User: The target is ribosomal RNA small subunit methyltransferase D from Gammaproteobacteria.

Target sequence: MLDLFAGSGGLGFEAASRQAEHVTMIELNDKAYKQIVSNIALVKADNIKAHHGDALSFLSQAGQPQDLVFIDPPFRKGLLPDVIERLESNGWLADNALIYIETEKELQLDAIPEHWDLLKEKTAGQVSYRLFERESQ

Starting minibinder: DRDYIRALLRLAFSDEPNADEFKEALELLKESGASEEYIDLVREFSEKFKNSGSFDEEIRRAWREIRRLILTFIVFLRRRQ

Structure prediction before any mutation:
């Protein structure tokens, strides 16, 4: 499981760690990153790794296929097309991976690969959230 | 036969979950073999929704965390089936 814009973590972080074999959390903000590291140590989670850094820089390395990816970038920064490209080109996605994306509601999603099937899409307030399943090629 | 993954997915994408939808989610998590600790976290979170009485920004943020929990569990179920 990969969370590209993790924030400081929370209830979902603790529960997700109990059900996933491996969890990688990416966070650029120093305070939020330190909170993730503190929480990992507090609960003695040996299956969670925190990376302090930029999500795009992290995705530029050779990846390990992930079954679930959360993408909740800062809105209106135009990061999503590059994130999607690097996920595909650098081997970060397993066959049948679930990809969860949150965006500002006004965003047009032109960068979605044709082999990503849209399973669910909803708008609540100013946020649109979507779930894709990546088909095998 | 019953498709737990389909029911959990519908719940994860509910706009404004109500008490019946939370009860359904807890029952589905129990039937699909989620740990009691996982179920207790989801139950604790749902009680915060009951006490609010409205779907405001704090509840919306809390529901995003429940959605992440449900999606993580769906992946876990897919691996076991």
């Amino acid at each position: 499981m990969l969370d590209l814009f993790a924030g400081s973590g929370g209830l979902g972080f603790e529960a997700a760690s109990r059900q996933a074999e491996h969890v990688t959390m990416i966070e650029l903000n120093d305070k939020a990153y330190k909170q993730i590291v503190s929480n990992i140590a507090l609960v003695k989670a040996d299956n969670i790794k925190a990376h302090h850094g930029d999500a795009l820089s992290f995705l530029s390395q050779a990846g390990q296929p992930q079954d679930l990816v959360f993408i909740d970038p800062p809105f209106r920064k135009g990061l999503l097309p590059d994130v999607i490209e690097r996920l595909e080109s650098n081997g970060w996605l397993a066959d049948n991976a679930l990809i969860y994306i949150e965006t500002e509601k006004e965003l047009q999603l032109d960068a979605i690969p044709e082999h990503w099937d849209l399973l669910k899409e909803k708008t609540a307030g100013q946020v649109s959230y979507r779930l894709f399943e990546r088909e095998s090629q | 036969d019953r498709d737990y993954i389909r029911a959990l997915l519908r719940l994860a994408f509910s706009d404004e979950p109500n008490a019946d939808e939370f009860k359904e989610a807890l029952e589905l998590l129990k039937e699909s073999g989620a740990s009691e600790e996982y179920i207790d976290l989801v139950r604790e979170f749902s009680e915060k929704f009951k006490n609010s009485g409205s779907f405001d920004e704090e509840i919306r943020r809390a529901w995003r965390e429940i959605r992440r929990l449900i999606l993580t569990f769906i992946v876990f179920l897919r691996r076991r089936q």

Advisor: All structures and binding changes described here are computational predictions rather than experimental observations.

User: What does F73D do to the binder?

Advisor: F73D makes predicted affinity far lower. F73, on helix 4, only grazes target Q19, and the aspartate variant cannot be placed reliably on the target. So slight a contact does not explain so large a loss. The starting design stays.

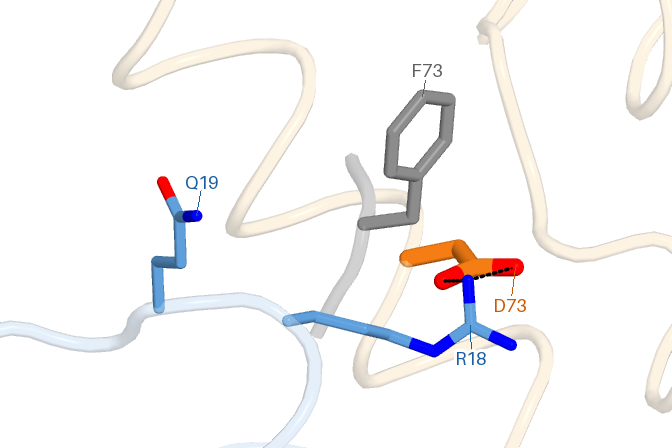
F73D near target R18 and Q19, with the old side chain gray, the new one orange and target residues blue. In every panel, a dashed line is a polar contact in that particular model; the text follows the consensus of the predictions, so the two can differ.

User: And V75E, on the same helix?

Advisor: The modelled interface deteriorates sharply. Binder V75 rests against target L68, whereas glutamate leaves the binding arrangement uncertain. Pressing a charge against a hydrophobic side chain is probably costly, and the substitution is dropped.

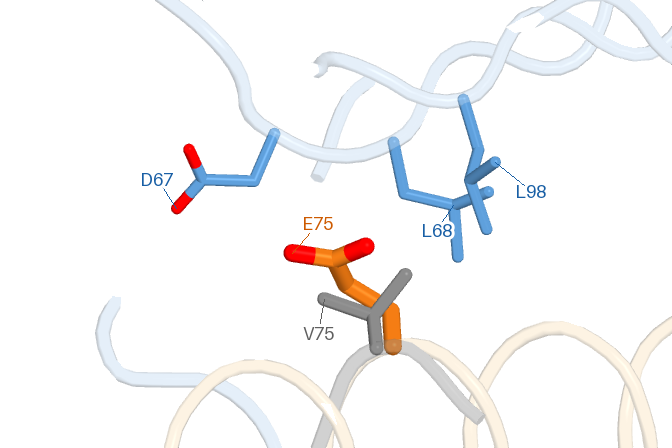
V75E with target D67, L68 and L98.

User: How does L71F fare?

Advisor: It is a far poorer predicted binder and is discarded. L71, on helix 4, nestles among target F70, Y100 and L131. No dependable complex emerges with phenylalanine. The ring is hydrophobic too, but may be too bulky and rigid for this space.

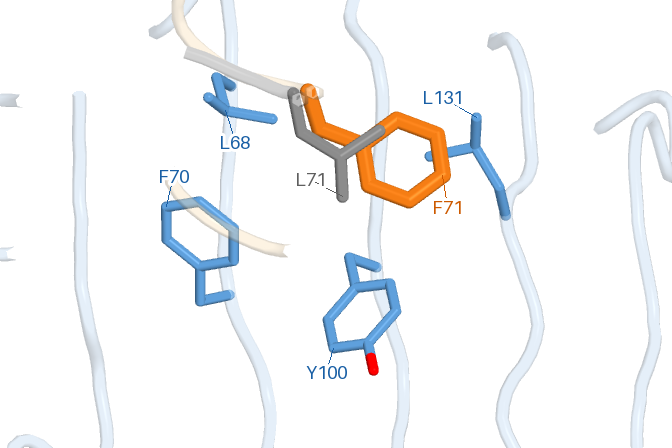
L71F laid onto the earlier design's pose, with target L68, F70, Y100 and L131.

User: What about R67K?

Advisor: R67K is predicted to be severely damaging and is not kept. From helix 4, R67 hydrogen-bonds to target Y100 and lies against Y100 and Y129. The lysine variant's placement is unresolved. Since the charge is preserved, arginine's reach or its flat guanidinium group probably matters beside these rings.

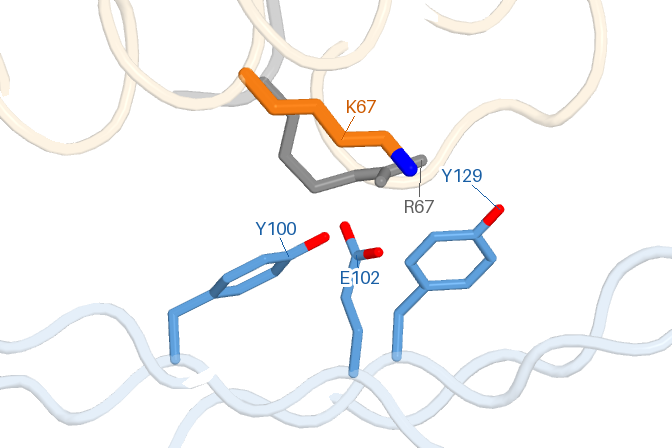
R67K beside target Y100, E102 and Y129.

User: What happens with L9F, on helix 1?

Advisor: The variant is predicted to bind much worse, so leucine stays. Binder L9 leans on target K120, while phenylalanine meets L131 instead. Binder F13 also loses contact with target K122, and binder L41 with target A15, suggesting that the larger ring shifts how the binder sits.

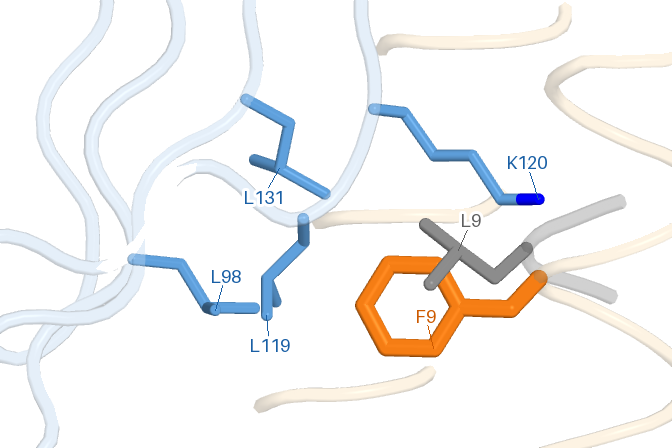
L9F with target L98, L119, K120 and L131.

User: And the binder's F13Y?

Advisor: Predicted affinity is far lower, and the substitution is rejected. Binder F13 reaches from helix 1 into a patch formed by target Y100, K120, K122, Y129 and L131. Tyrosine gives no trustworthy arrangement. Its added hydroxyl may lack room or a hydrogen-bonding partner there.

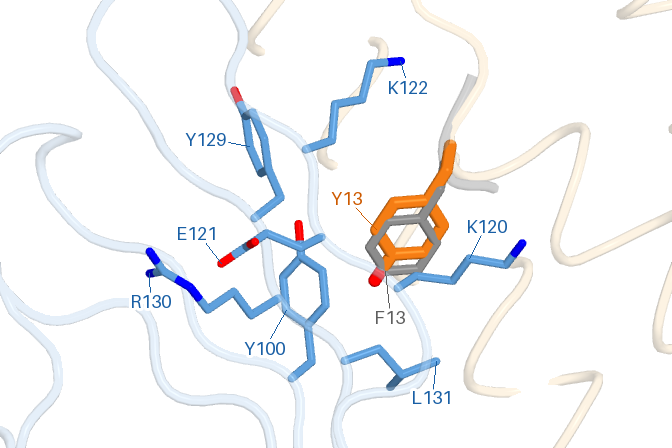
F13Y among target Y100, K120, K122, Y129 and L131.

User: What does R79M do?

Advisor: It gives a much poorer predicted binder, so arginine remains. R79, late in helix 4, forms salt bridges with target E21 and D67. The variant's contacts are uncertain, but neutral methionine cannot pair with those acids, which plausibly explains the loss.

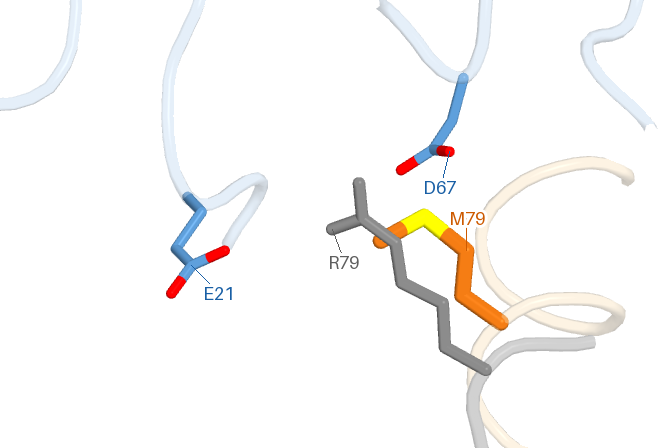
R79M near target E21 and D67.

User: What if Y38E, T72A and R78I come in one step?

Advisor: Together they are predicted to be highly damaging, and none is retained. Y38, on helix 3, touches target Q19. On helix 4, T72 meets target M1 and A16, while R78 hydrogen-bonds to the target's N96 backbone, lies against L98 and pairs with E133. The variant has no reliable placement. Smaller side chains and altered charges could undo these contacts, but the blame cannot be divided.

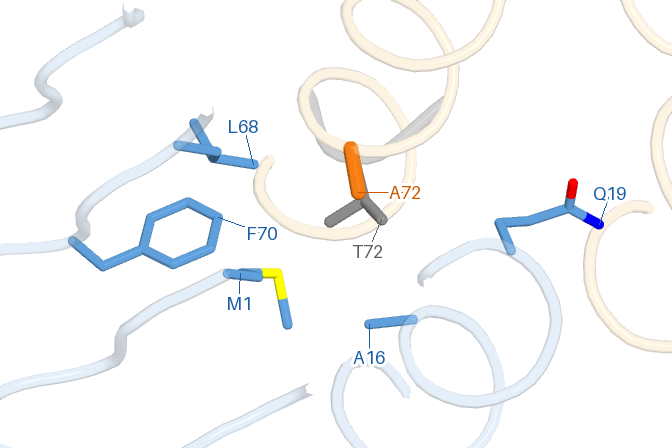
T72A laid onto the earlier design's pose, with target M1, A16, Q19, L68 and F70.

User: How about F13A in the binder?

Advisor: With F13A the modelled interface deteriorates greatly. Alanine still touches target K120 and makes a backbone hydrogen bond to Y129, but the ring's packing against Y100, K122, Y129 and L131 disappears. Binder D15 gains contact with target A124 and Y129, and binder L71 with target L68, while binder R64 stops resting against target E102. The gains apparently cannot replace the ring, so phenylalanine stays.

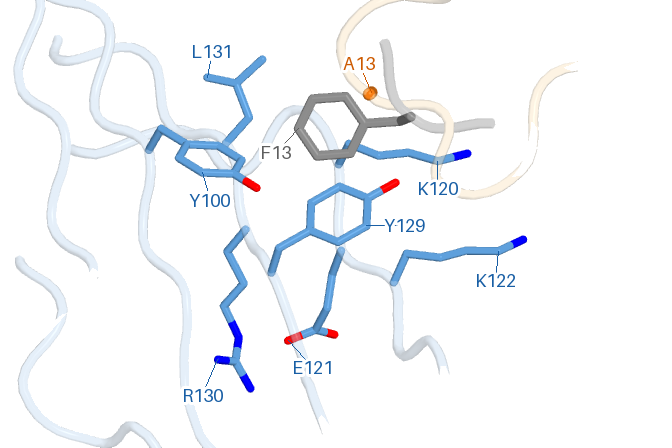
F13A among target Y100, K120, K122, Y129 and L131.

User: What does F73I give?

Advisor: It is predicted to bind far worse and is set aside. Binder F73 makes only glancing contact with target Q19, and isoleucine, like aspartate, leaves the complex unresolved. Hydrophobicity alone seems insufficient. The ring might support the binder's own fold, though the interface contacts cannot establish that.

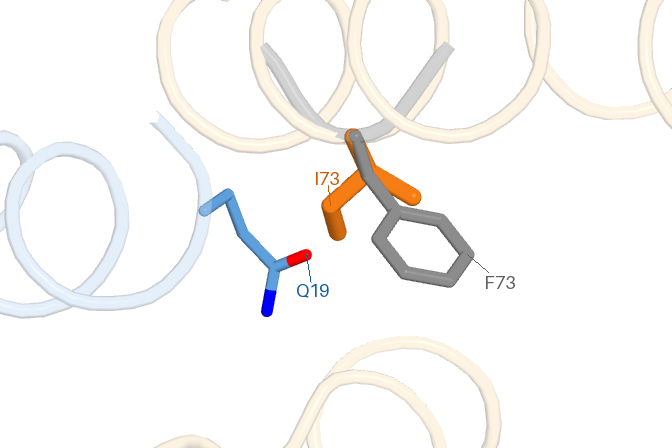
F73I beside target Q19.

User: And R67M?

Advisor: Predicted affinity is much lower, so binder R67 is retained. The variant cannot be positioned with confidence. Methionine offers a long chain but cannot reproduce arginine's hydrogen bond to target Y100. Taken with lysine, it suggests that neither charge nor nonpolar bulk replaces the guanidinium group.

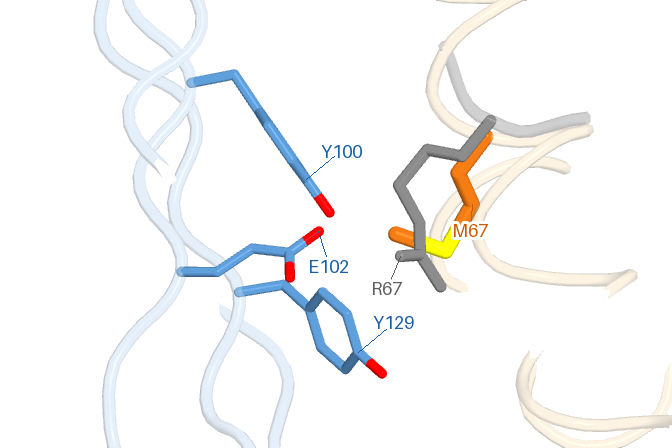
R67M with target Y100, E102 and Y129.

User: What about R10K, F13M and L71N together?

Advisor: This combination is a far poorer predicted binder, and the starting sequence remains the best design so far. Binder R10 only brushes target K120, whereas binder F13 and L71 both lie against target Y100 and L131. No credible complex emerges. Removing a ring and adding a polar amide could spoil that hydrophobic patch, but no substitution is isolated.

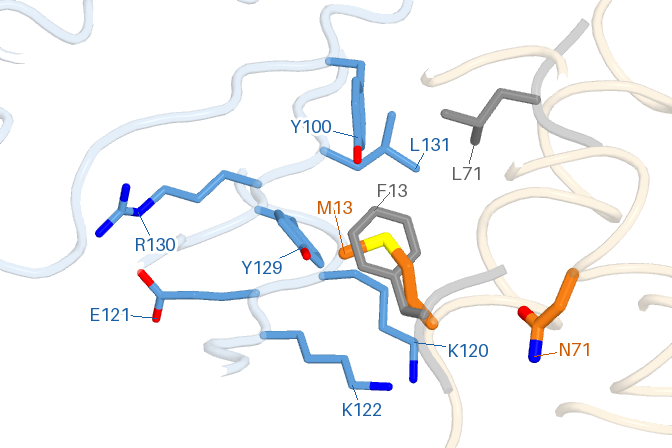
F13M and L71N with target Y100, K120, K122, Y129 and L131.

User: How does L41A fare?

Advisor: L41A is predicted to bind better and becomes the best design so far. On helix 3, L41 touches target A15, while alanine meets G12 instead. Binder L69 also gains contact with the target's F13. Target glycine and alanine have little bulk, and a smaller side chain opposite them may let the helices settle closer.

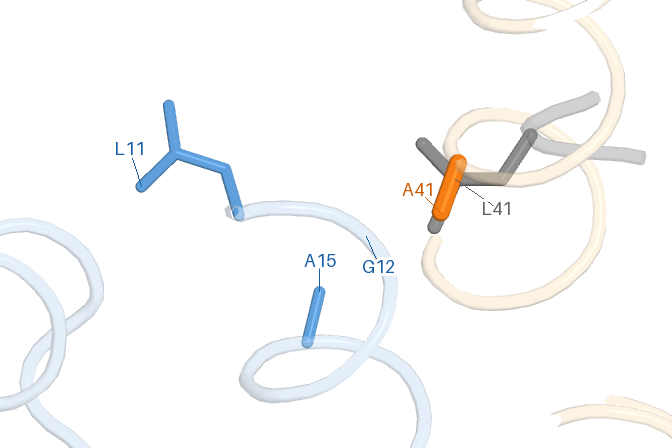
L41A near target L11, G12 and A15.

User: What does S14P do on that background?

Advisor: It is predicted to be very damaging, so only L41A carries forward. S14, in a binder loop, lightly touches target K122, and the proline variant's placement is uncertain. That faint contact explains little. Proline restricts the backbone and might distort the loop next to binder F13.

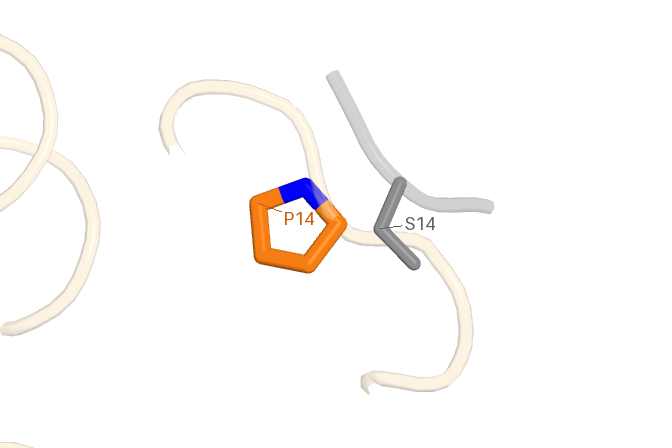
S14P, with no target residue close enough to be drawn.

User: And E37K, I74L and F76Y in one step?

Advisor: The modelled interface deteriorates badly, and all are dropped. E37, on helix 3, forms a salt bridge with target R18. On helix 4, I74 skims target L98 and F76 rests on Q19. The new contacts cannot be assigned reliably. Lysine facing arginine would be repulsive, although the other substitutions may contribute.

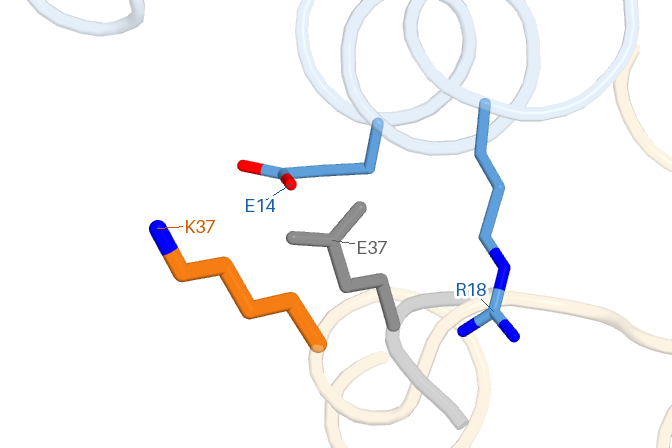
E37K near target E14 and R18.

User: What about E37D, Y38M and I39L?

Advisor: Predicted affinity is higher, and these helix 3 substitutions join L41A in the best design so far. Binder D37 keeps the salt bridge to target R18 and adds contact with A15. Binder M38 lies against target A16, as Y38 does just before this step, and position 39 has no steady target contact with either side chain. Binder R67 gains a hydrogen bond to target Y129. A shorter acid and a flexible neighbour may fit the target helix more closely, but the credit belongs to the group.

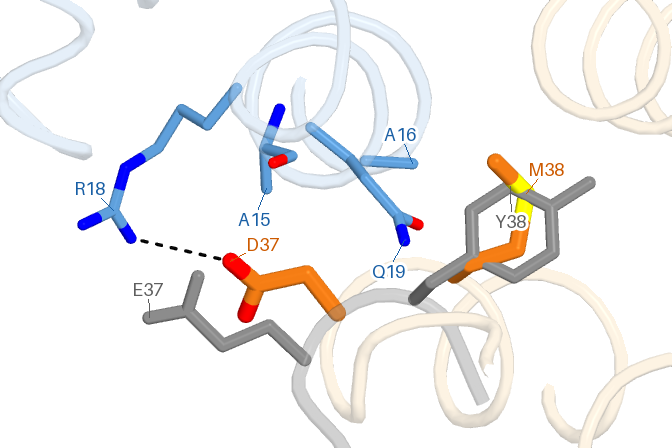
E37D and Y38M with target A15, A16, R18 and Q19.

User: What happens with R60E?

Advisor: R60E is predicted to be advantageous and is carried forward. R60, on helix 4, has no lasting target contact, whereas glutamate forms a salt bridge with target K122 and touches A124. Placing an acid beside that lysine probably helps.

The surroundings also rearrange. Target K122 gains a hydrogen bond from the binder's S14 backbone, but loses its contact with binder F13 and its salt bridge with binder D15. Binder R64 now rests on target Y129, while binder R67 loses its hydrogen bond to that tyrosine and sits near the like-charged K122.

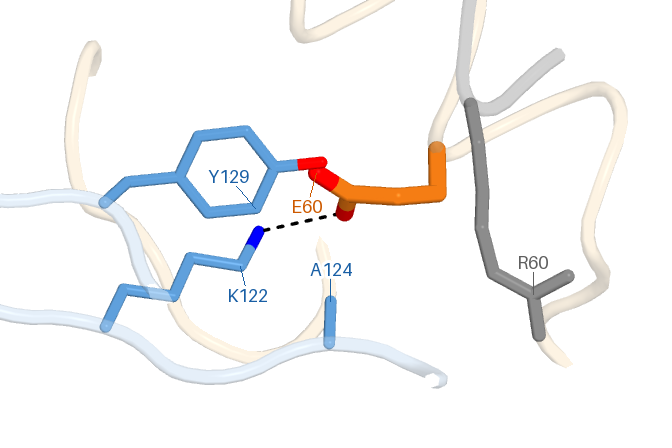
R60E with target K122, A124 and Y129.

User: And E44R, L71V and F76Q together?

Advisor: That variant is predicted to bind much worse than the best design so far and is not kept. On helix 3, E44 has no steady target contact, and arginine just reaches target L11. Binder V71 keeps target L131 and adds L68, but loses leucine's contacts with F70 and Y100. Binder Q76 stays against target Q19 and adds a hydrogen bond to its backbone.

Elsewhere, binder L9, M38 and R68 gain interactions with target K120, Q19 and D72, respectively. The backbones of binder G33 and S35 lose their hydrogen bonds to target Q19, and binder D37 leaves target A15. Poorer filling at position 71 is a plausible cause, though this step does not isolate it.

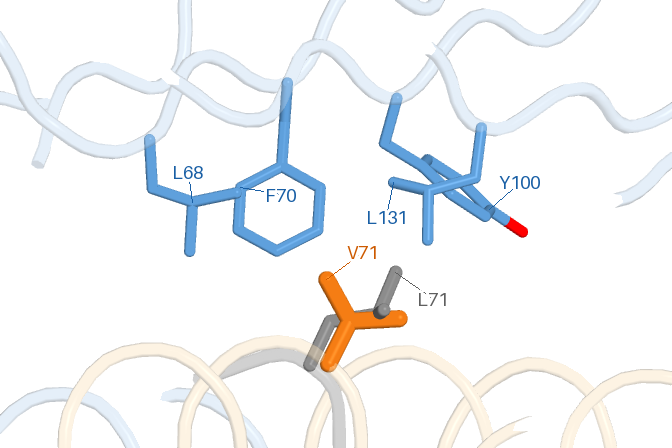
L71V among target L68, F70, Y100 and L131.

User: Which design is best overall, and what does this target want from a binder?

Advisor: The best design carries E37D, Y38M, I39L, L41A and R60E. Its predicted affinity is far higher than the starting design's, and its interface is modelled with confidence.

Final sequence: DRDYIRALLRLAFSDEPNADEFKEALELLKESGASEDMLDAVREFSEKFKNSGSFDEEIERAWREIRRLILTFIVFLRRRQ

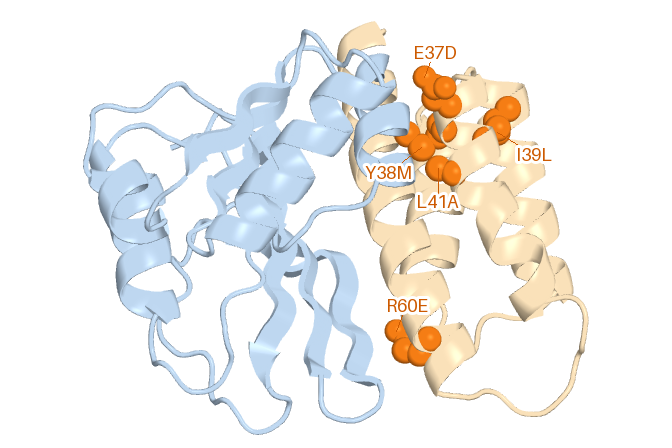
The whole final complex, with the target pale blue, the binder pale orange and side chains that differ from the start as orange spheres.

The predictions favor a closely fitted hydrophobic centre: binder F13 against target Y100, K120, Y129 and L131, binder L71 against target F70, Y100 and L131, and binder V75 against target L68. Beside it, they favor arginine at binder position 67 for target Y100 and Y129.

Around that centre they favor complementary charges. Binder R79 pairs with target E21 and D67, and binder acids at 37 and 60 face target R18 and K122. Binder R64, R68 and R78 also pair with target acids, although none is changed alone. On helix 3, alanine is preferred to leucine at 41, while D37, M38 and L39 are supported only as a set.

The predictions argue against tyrosine or alanine at binder position 13, phenylalanine at 9 or 71, glutamate at 75, proline at 14, and giving up R67 or R79. They also favor keeping F73 despite its modest contact, so a lightly engaged residue should not be assumed free to change.